# Editing a minibinder against Haloplanus thioredoxin

The target is thioredoxin from Haloplanus: MTVRLLDFYADWCGPCDAQEPILEELVADYGNVEFEKIDVEQDQDTANAYQVQSLPTVVVENDDGVVEQFVGVTQRPAIEDALERAGV

The starting minibinder is: PDLKNMSRSQILDYVKEVIKENLKKQGEEHLEQELDQSIQLIKQQDYDEDNFHFHLLMLFKKFVETEEGKRQKEEILDELKRIMKERRQQ

A model of the two together, with the target as the first chain:
Amino acid sequence: MTVRLLDFYADWCGPCDAQEPILEELVADYGNVEFEKIDVEQDQDTANAYQVQSLPTVVVENDDGVVEQFVGVTQRPAIEDALERAGV
Amino acid sequence: PDLKNMSRSQILDYVKEVIKENLKKQGEEHLEQELDQSIQLIKQQDYDEDNFHFHLLMLFKKFVETEEGKRQKEEILDELKRIMKERRQQ
């Protein structure tokens, strides 16, 4: 089971700056989570595929699909709960 | 046009006209009704500046395929980013 954590962001998005360090610290603690940052300026196709409607958006997914999608700056406990449900 | 002095509705109407011209060049004038609907949905939402910009980006991606249209997108969106930055310094 591959667990992925996706961070949808843009350089001009102020709240995205608050989200990034939360995700980086979390991923460092889990060693087995694939972390991917998706710059929506460079990759609108992926943002469309995940139906992202606002920034920041954090997606937790595994081989079975999307486990949870968080809109807005999301704190570590909620993301950890989703990672555990995804099978970390 | 002077985007700094335009309302969001005026910016959206301008972007709509730019995209309509590109749809005509693309032979896709049949998509104008879908564009009009997308513009109305954006007008109805109370997005903050970052998410208004995000939806403009996605609007161009949905409808514009020509290299000229992509250049127009960059020019418009870069100017809007500059305006957003100036407002945050005030």

All structures and outcomes here are computed, and none has been confirmed by experiment.

## D50 to K and M58 to L

The starting binder is the first template, the design on which edits are made. Changing D to K at position 50 and M to L at position 58 is predicted to be very damaging. In the template, both residues sit on helix 3, D50 against target W12 and C13, and M58 against target Q44, A47 and N48. The edited binder cannot be placed reliably, and either edit could be responsible.

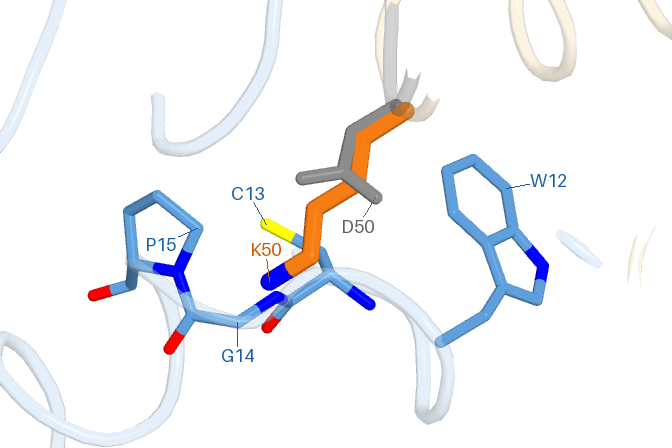
D to K at position 50, overlaid on the template's pose, with the old side chain gray, the new one orange and target W12, C13, G14 and P15 blue. Dashes in these pictures mark polar contacts in a single prediction; the description keeps to bonds found in a majority of the models.

## M58 to F

With M to F at position 58, predicted binding is much weaker. No dependable arrangement replaces the contacts with target Q44, A47 and N48. This helical surface may accommodate flexible methionine more easily than a rigid ring.

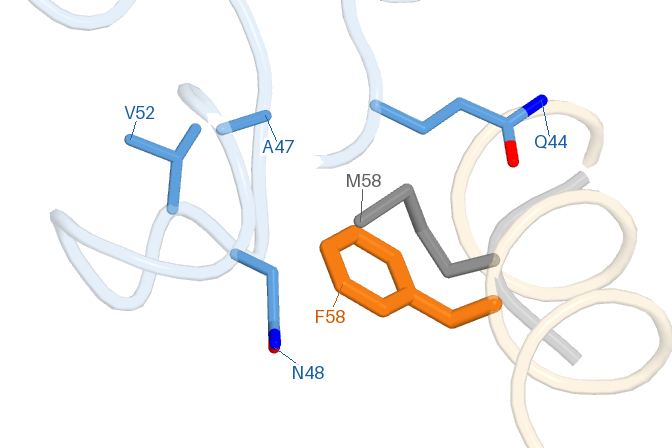
M to F at position 58, beside target Q44, A47, N48 and V52.

## N51 to Q and F54 to L

Editing N to Q at position 51 and F to L at position 54 is expected to hurt greatly. On helix 3, N51 touches target S54 and hydrogen bonds to the backbone of target L55, while F54 lies against target loop residues V40, V52, Q53, S54 and L55. The complex becomes uncertain, perhaps because the longer amide misaligns that bond or leucine covers less surface.

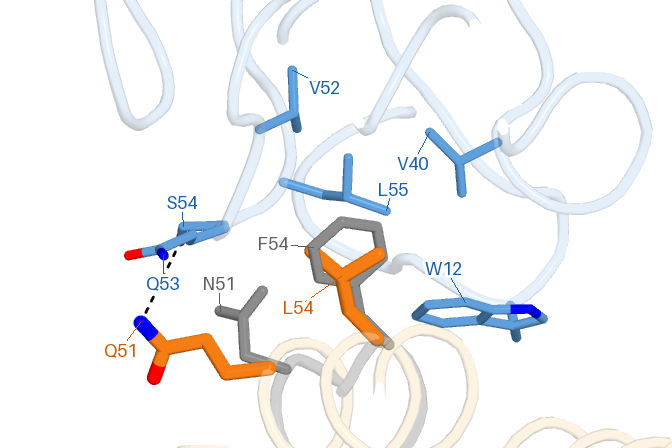
The edits at positions 51 and 54, with target V40 and V52 through L55.

## F54 to A and M84 to T

A design with F to A at position 54 and M to T at position 84 is predicted to bind far more weakly, and has no clear placement. M84, on helix 4, only grazes target W12, so losing the well-engaged F54 ring is the likelier cause, though the edits are not separated.

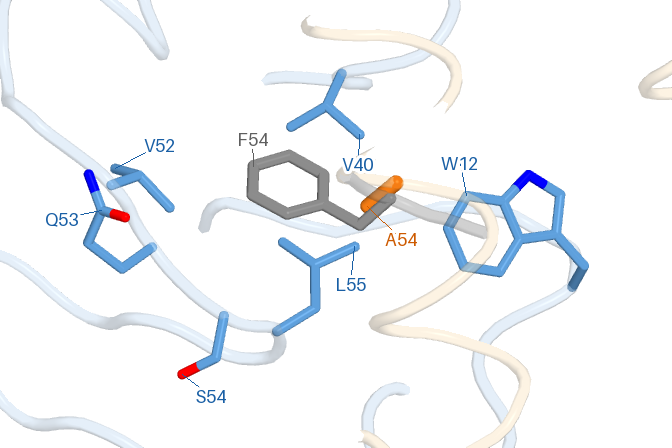
F to A at position 54, overlaid on the template's pose near target W12, V40 and V52 through L55.

## D50 to P and N51 to Q

Combining D to P at position 50 with N to Q at position 51 is predicted to be very harmful. The contacts with target W12, C13, S54 and L55 are no longer reliably modelled. Proline could distort the local backbone, and glutamine could overreach its hydrogen-bond partner.

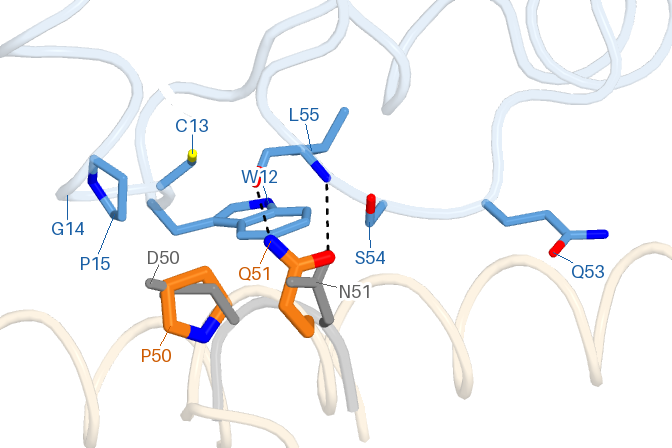
The edits at positions 50 and 51, with target W12 through P15 and Q53 through L55.

## L57 to A

The single edit L to A at position 57 makes predicted binding much weaker. L57 reaches from helix 3 to target V40 and Q44, and with alanine the binder's position is unresolved. A methyl group is probably too small to fill this space.

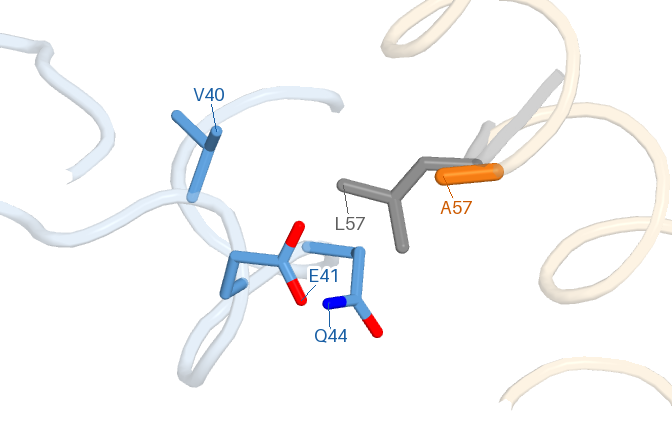
L to A at position 57, overlaid on the template's pose beside target V40, E41 and Q44.

## H53 to D and K81 to N

Changing H to D at position 53 and K to N at position 81 is expected to hurt badly. H53 on helix 3 and K81 on helix 4 both lean on target W12, and K81 forms a salt bridge with target E41. No convincing complex remains. Shorter polar residues may cover the tryptophan poorly, and the charge shift may disfavor approach to the glutamate.

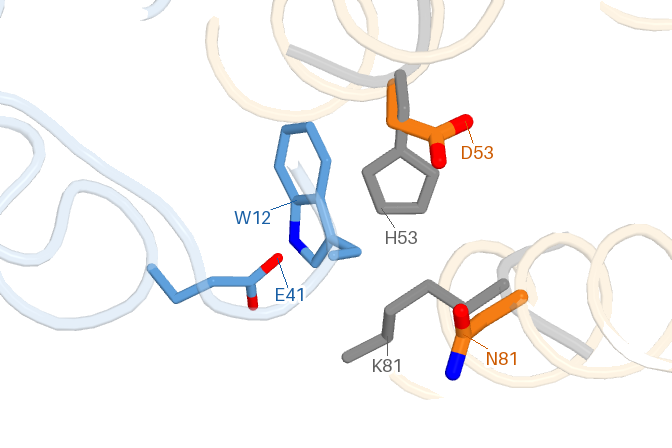
The edits at positions 53 and 81, overlaid on the template's pose with target W12 and E41.

## N51 to D and F54 to W

With N to D at position 51 and F to W at position 54, the design is predicted to bind much more weakly. Its placement along the target loop is uncertain. Aspartate lacks the amide donor that may serve the backbone of target L55, while tryptophan may be too bulky beside target V40.

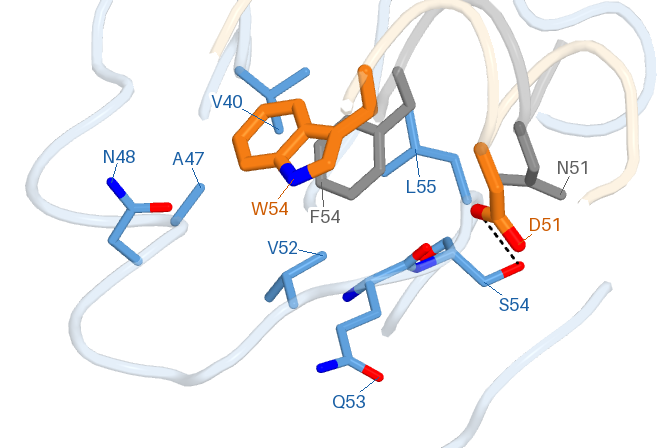
The edits at positions 51 and 54, with target V40, A47, N48 and V52 through L55.

## F54 to M and R88 to L

Pairing F to M at position 54 with R to L at position 88 is predicted to be severely damaging. R88, on helix 4, hydrogen bonds to the backbone of target W12, which a leucine side chain cannot do, and methionine lacks the flat face of F54. Either loss might explain why no trustworthy complex emerges.

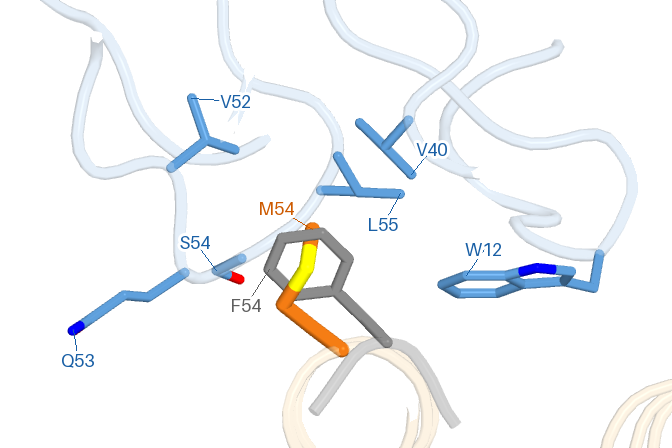
F to M at position 54, with target W12, V40 and V52 through L55.

## N51 to A

On its own, N to A at position 51 is predicted to be very harmful. Alanine removes the amide that bonds to the backbone of target L55, and the binder has no settled position. That bond, with the adjacent contact to target S54, plausibly anchors helix 3.

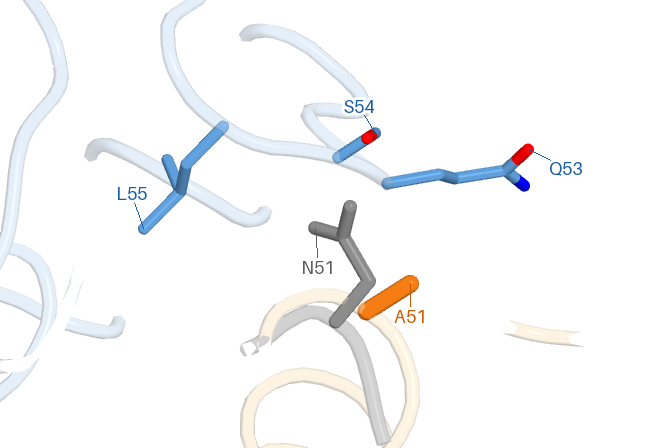
N to A at position 51, beside target Q53, S54 and L55.

## N51 to I and K61 to D

Predicted binding is far weaker after N to I at position 51 and K to D at position 61. In the template, K61 on helix 3 touches target Q44 and forms a salt bridge with target D45. The new contacts are unresolved. Aspartate might repel target D45, but losing the N51 amide could suffice.

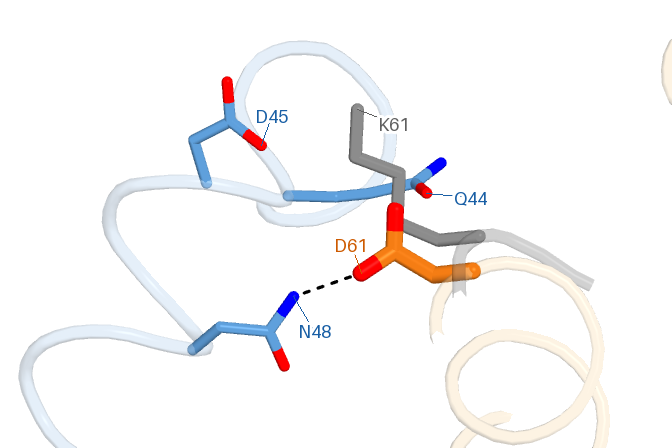
K to D at position 61, near target Q44, D45 and N48.

## D50 to T and L57 to N

Editing D to T at position 50 and L to N at position 57 is expected to hurt severely, and yields no reliable complex. Branched threonine may fit poorly against target W12 and C13, while polar asparagine seems a poor partner for target V40.

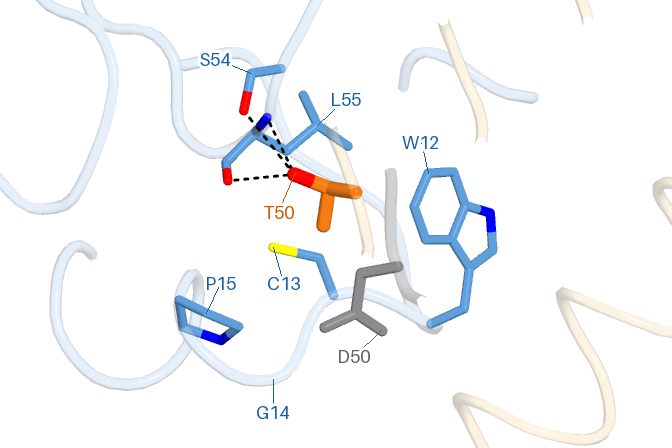
D to T at position 50, with target W12 through P15, S54 and L55.

## K61 to S

Changing K to S at position 61 is predicted to be advantageous, and this design becomes the template. Serine keeps the contact with target Q44 and gives up the salt bridge to target D45. The contacts do not explain the gain, though an exposed salt bridge may return little for the cost of immobilizing a lysine.

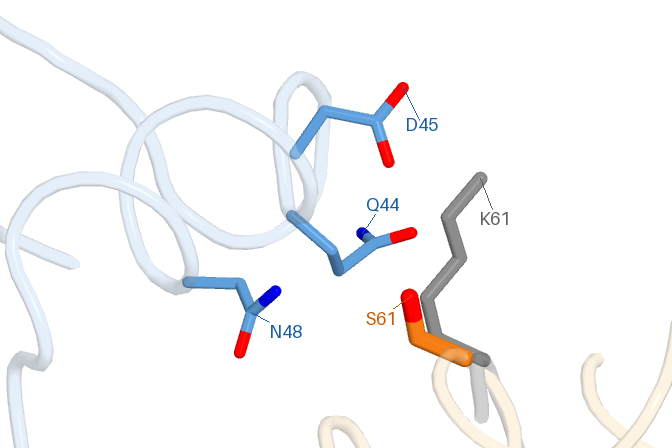
K to S at position 61, near target Q44, D45 and N48.

## H53 to N and F54 to M

On the S61 template, H to N at position 53 with F to M at position 54 makes predicted binding much weaker. The rings facing target W12 and the target loop from V52 to L55 both disappear, and the placement becomes doubtful. Reduced packing at either site is a possible cause.

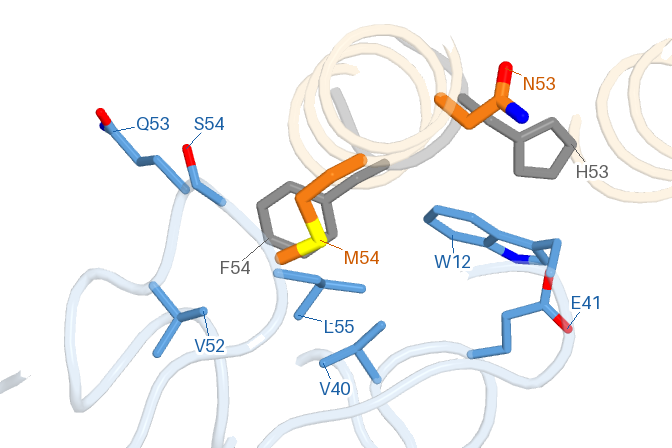
The edits at positions 53 and 54, with target W12, V40, E41 and V52 through L55.

## F54 to Q

Alone, F to Q at position 54 is predicted to be highly damaging. The binder no longer docks convincingly, which suggests that a flexible amide cannot replace the phenyl ring among target V40, V52 and L55.

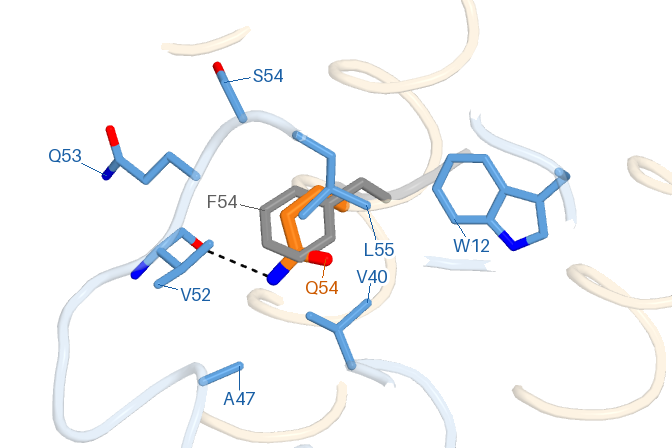
F to Q at position 54, with target W12, V40, A47 and V52 through L55.

## K73 to R and K81 to M

With K to R at position 73 and K to M at position 81, the design is predicted to bind far more weakly. Position 73, on helix 4, only brushes target Q44 with either residue. M81 still meets target W12 but loses the salt bridge to target E41, the likeliest cause, although neither edit is tested alone.

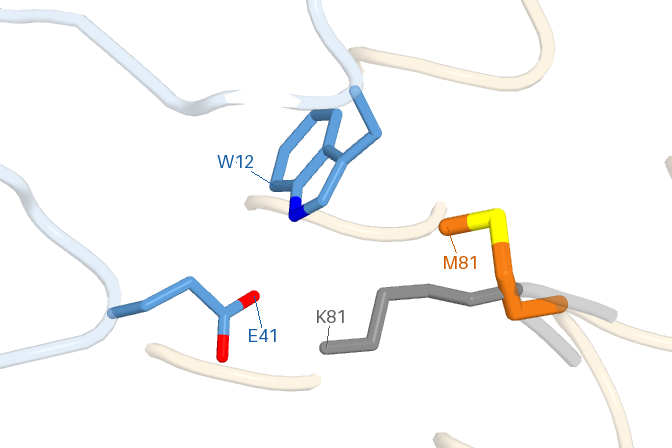
K to M at position 81, beside target W12 and E41.

## L57 to F

The edit L to F at position 57 is expected to hurt greatly. In this template L57 rests against target V40, E41 and Q44, whereas phenylalanine leaves the complex uncertain. Together with the alanine result, this suggests a space closely matched to leucine.

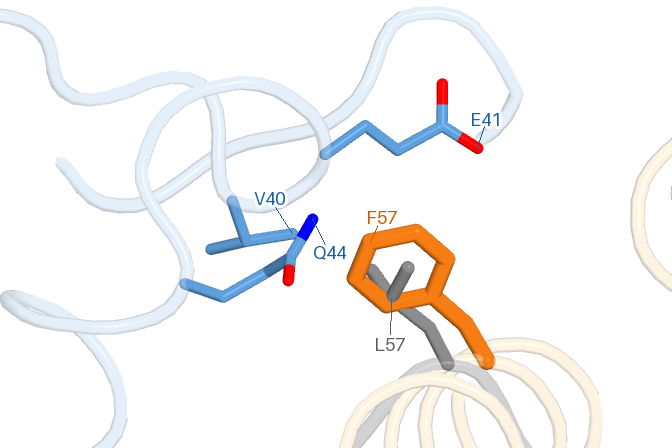
L to F at position 57, beside target V40, E41 and Q44.

## R8 to Q and H53 to L

A design with R to Q at position 8 and H to L at position 53 is predicted to bind more tightly, and both edits join S61 in the template. Position 8, on helix 1, makes no lasting target contact before or after. L53 keeps the contact with target W12, which binder F54 now also reaches. A better nonpolar cluster around the tryptophan is plausible, but a contribution from Q8 cannot be excluded.

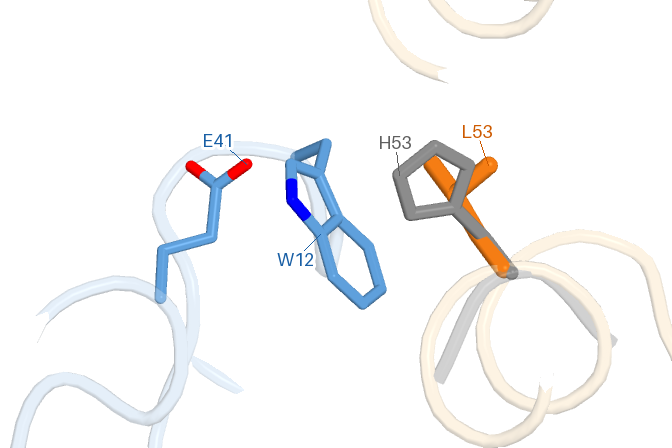
H to L at position 53, beside target W12 and E41.

## H55 to Q and M58 to K

Changing H to Q at position 55 and M to K at position 58 is predicted to be harmful, so the template stays. On helix 3, Q55 keeps histidine's hydrogen bond to the backbone of target Q53 but loses the packing against that residue. K58 trades methionine's contacts with target Q44, A47 and N48 for a hydrogen bond to the backbone of target V52. The new bond apparently does not repay the lost packing.

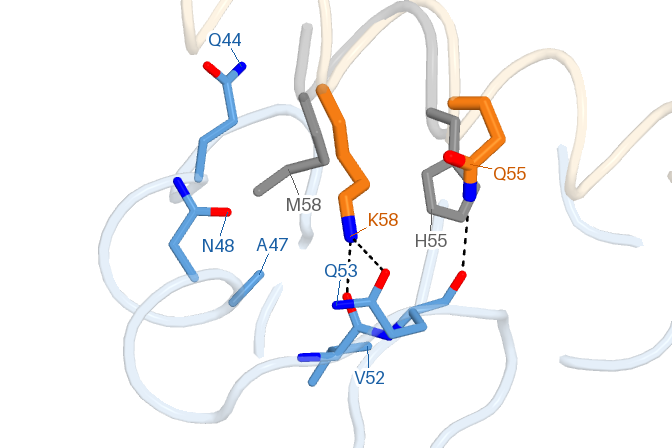
The edits at positions 55 and 58, with target Q44, A47, N48, V52 and Q53.

## The final design and what the predictions favor

The best design carries R to Q at position 8, H to L at position 53 and K to S at position 61. Its interface is modelled with confidence, and its predicted binding is much stronger than that of the starting binder.

Its sequence is: PDLKNMSQSQILDYVKEVIKENLKKQGEEHLEQELDQSIQLIKQQDYDEDNFLFHLLMLFSKFVETEEGKRQKEEILDELKRIMKERRQQ

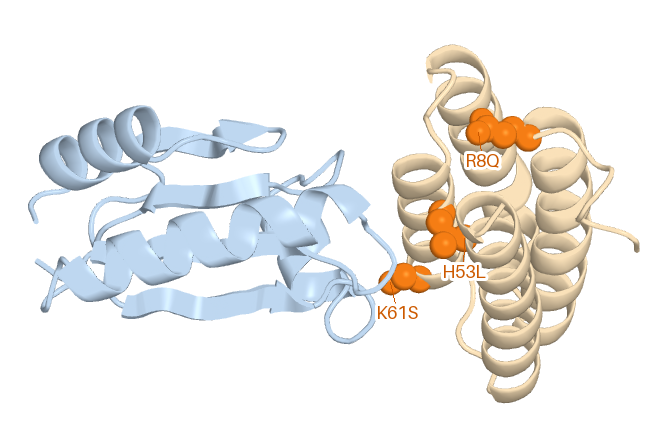
The whole final complex, with the target pale blue, the binder pale orange and side chains that differ from the start as orange spheres.

The predictions favor a binder that lays helix 3 across the target's loops and adjoining helix. Single edits give the clearest support to four binder residues: a short amide, N51, bonding to the backbone of target L55; a phenyl ring, F54, among target W12, V40 and V52 through L55; a medium aliphatic chain, L57, against target V40; and flexible, nonpolar M58 along target Q44, A47 and N48. At binder position 61, small serine is preferred to lysine, despite the lost salt bridge.

Paired edits give less certain support to surrounding target W12 with binder D50, L53, K81 and R88, to keeping the positive charge of K81 opposite target E41, and to retaining binder H55 against target Q53. The predictions disfavor removing the amide at binder position 51, replacing the phenyl ring at 54, shrinking or enlarging the leucine at 57, placing a phenyl ring at 58, and giving up packing for an extra hydrogen bond.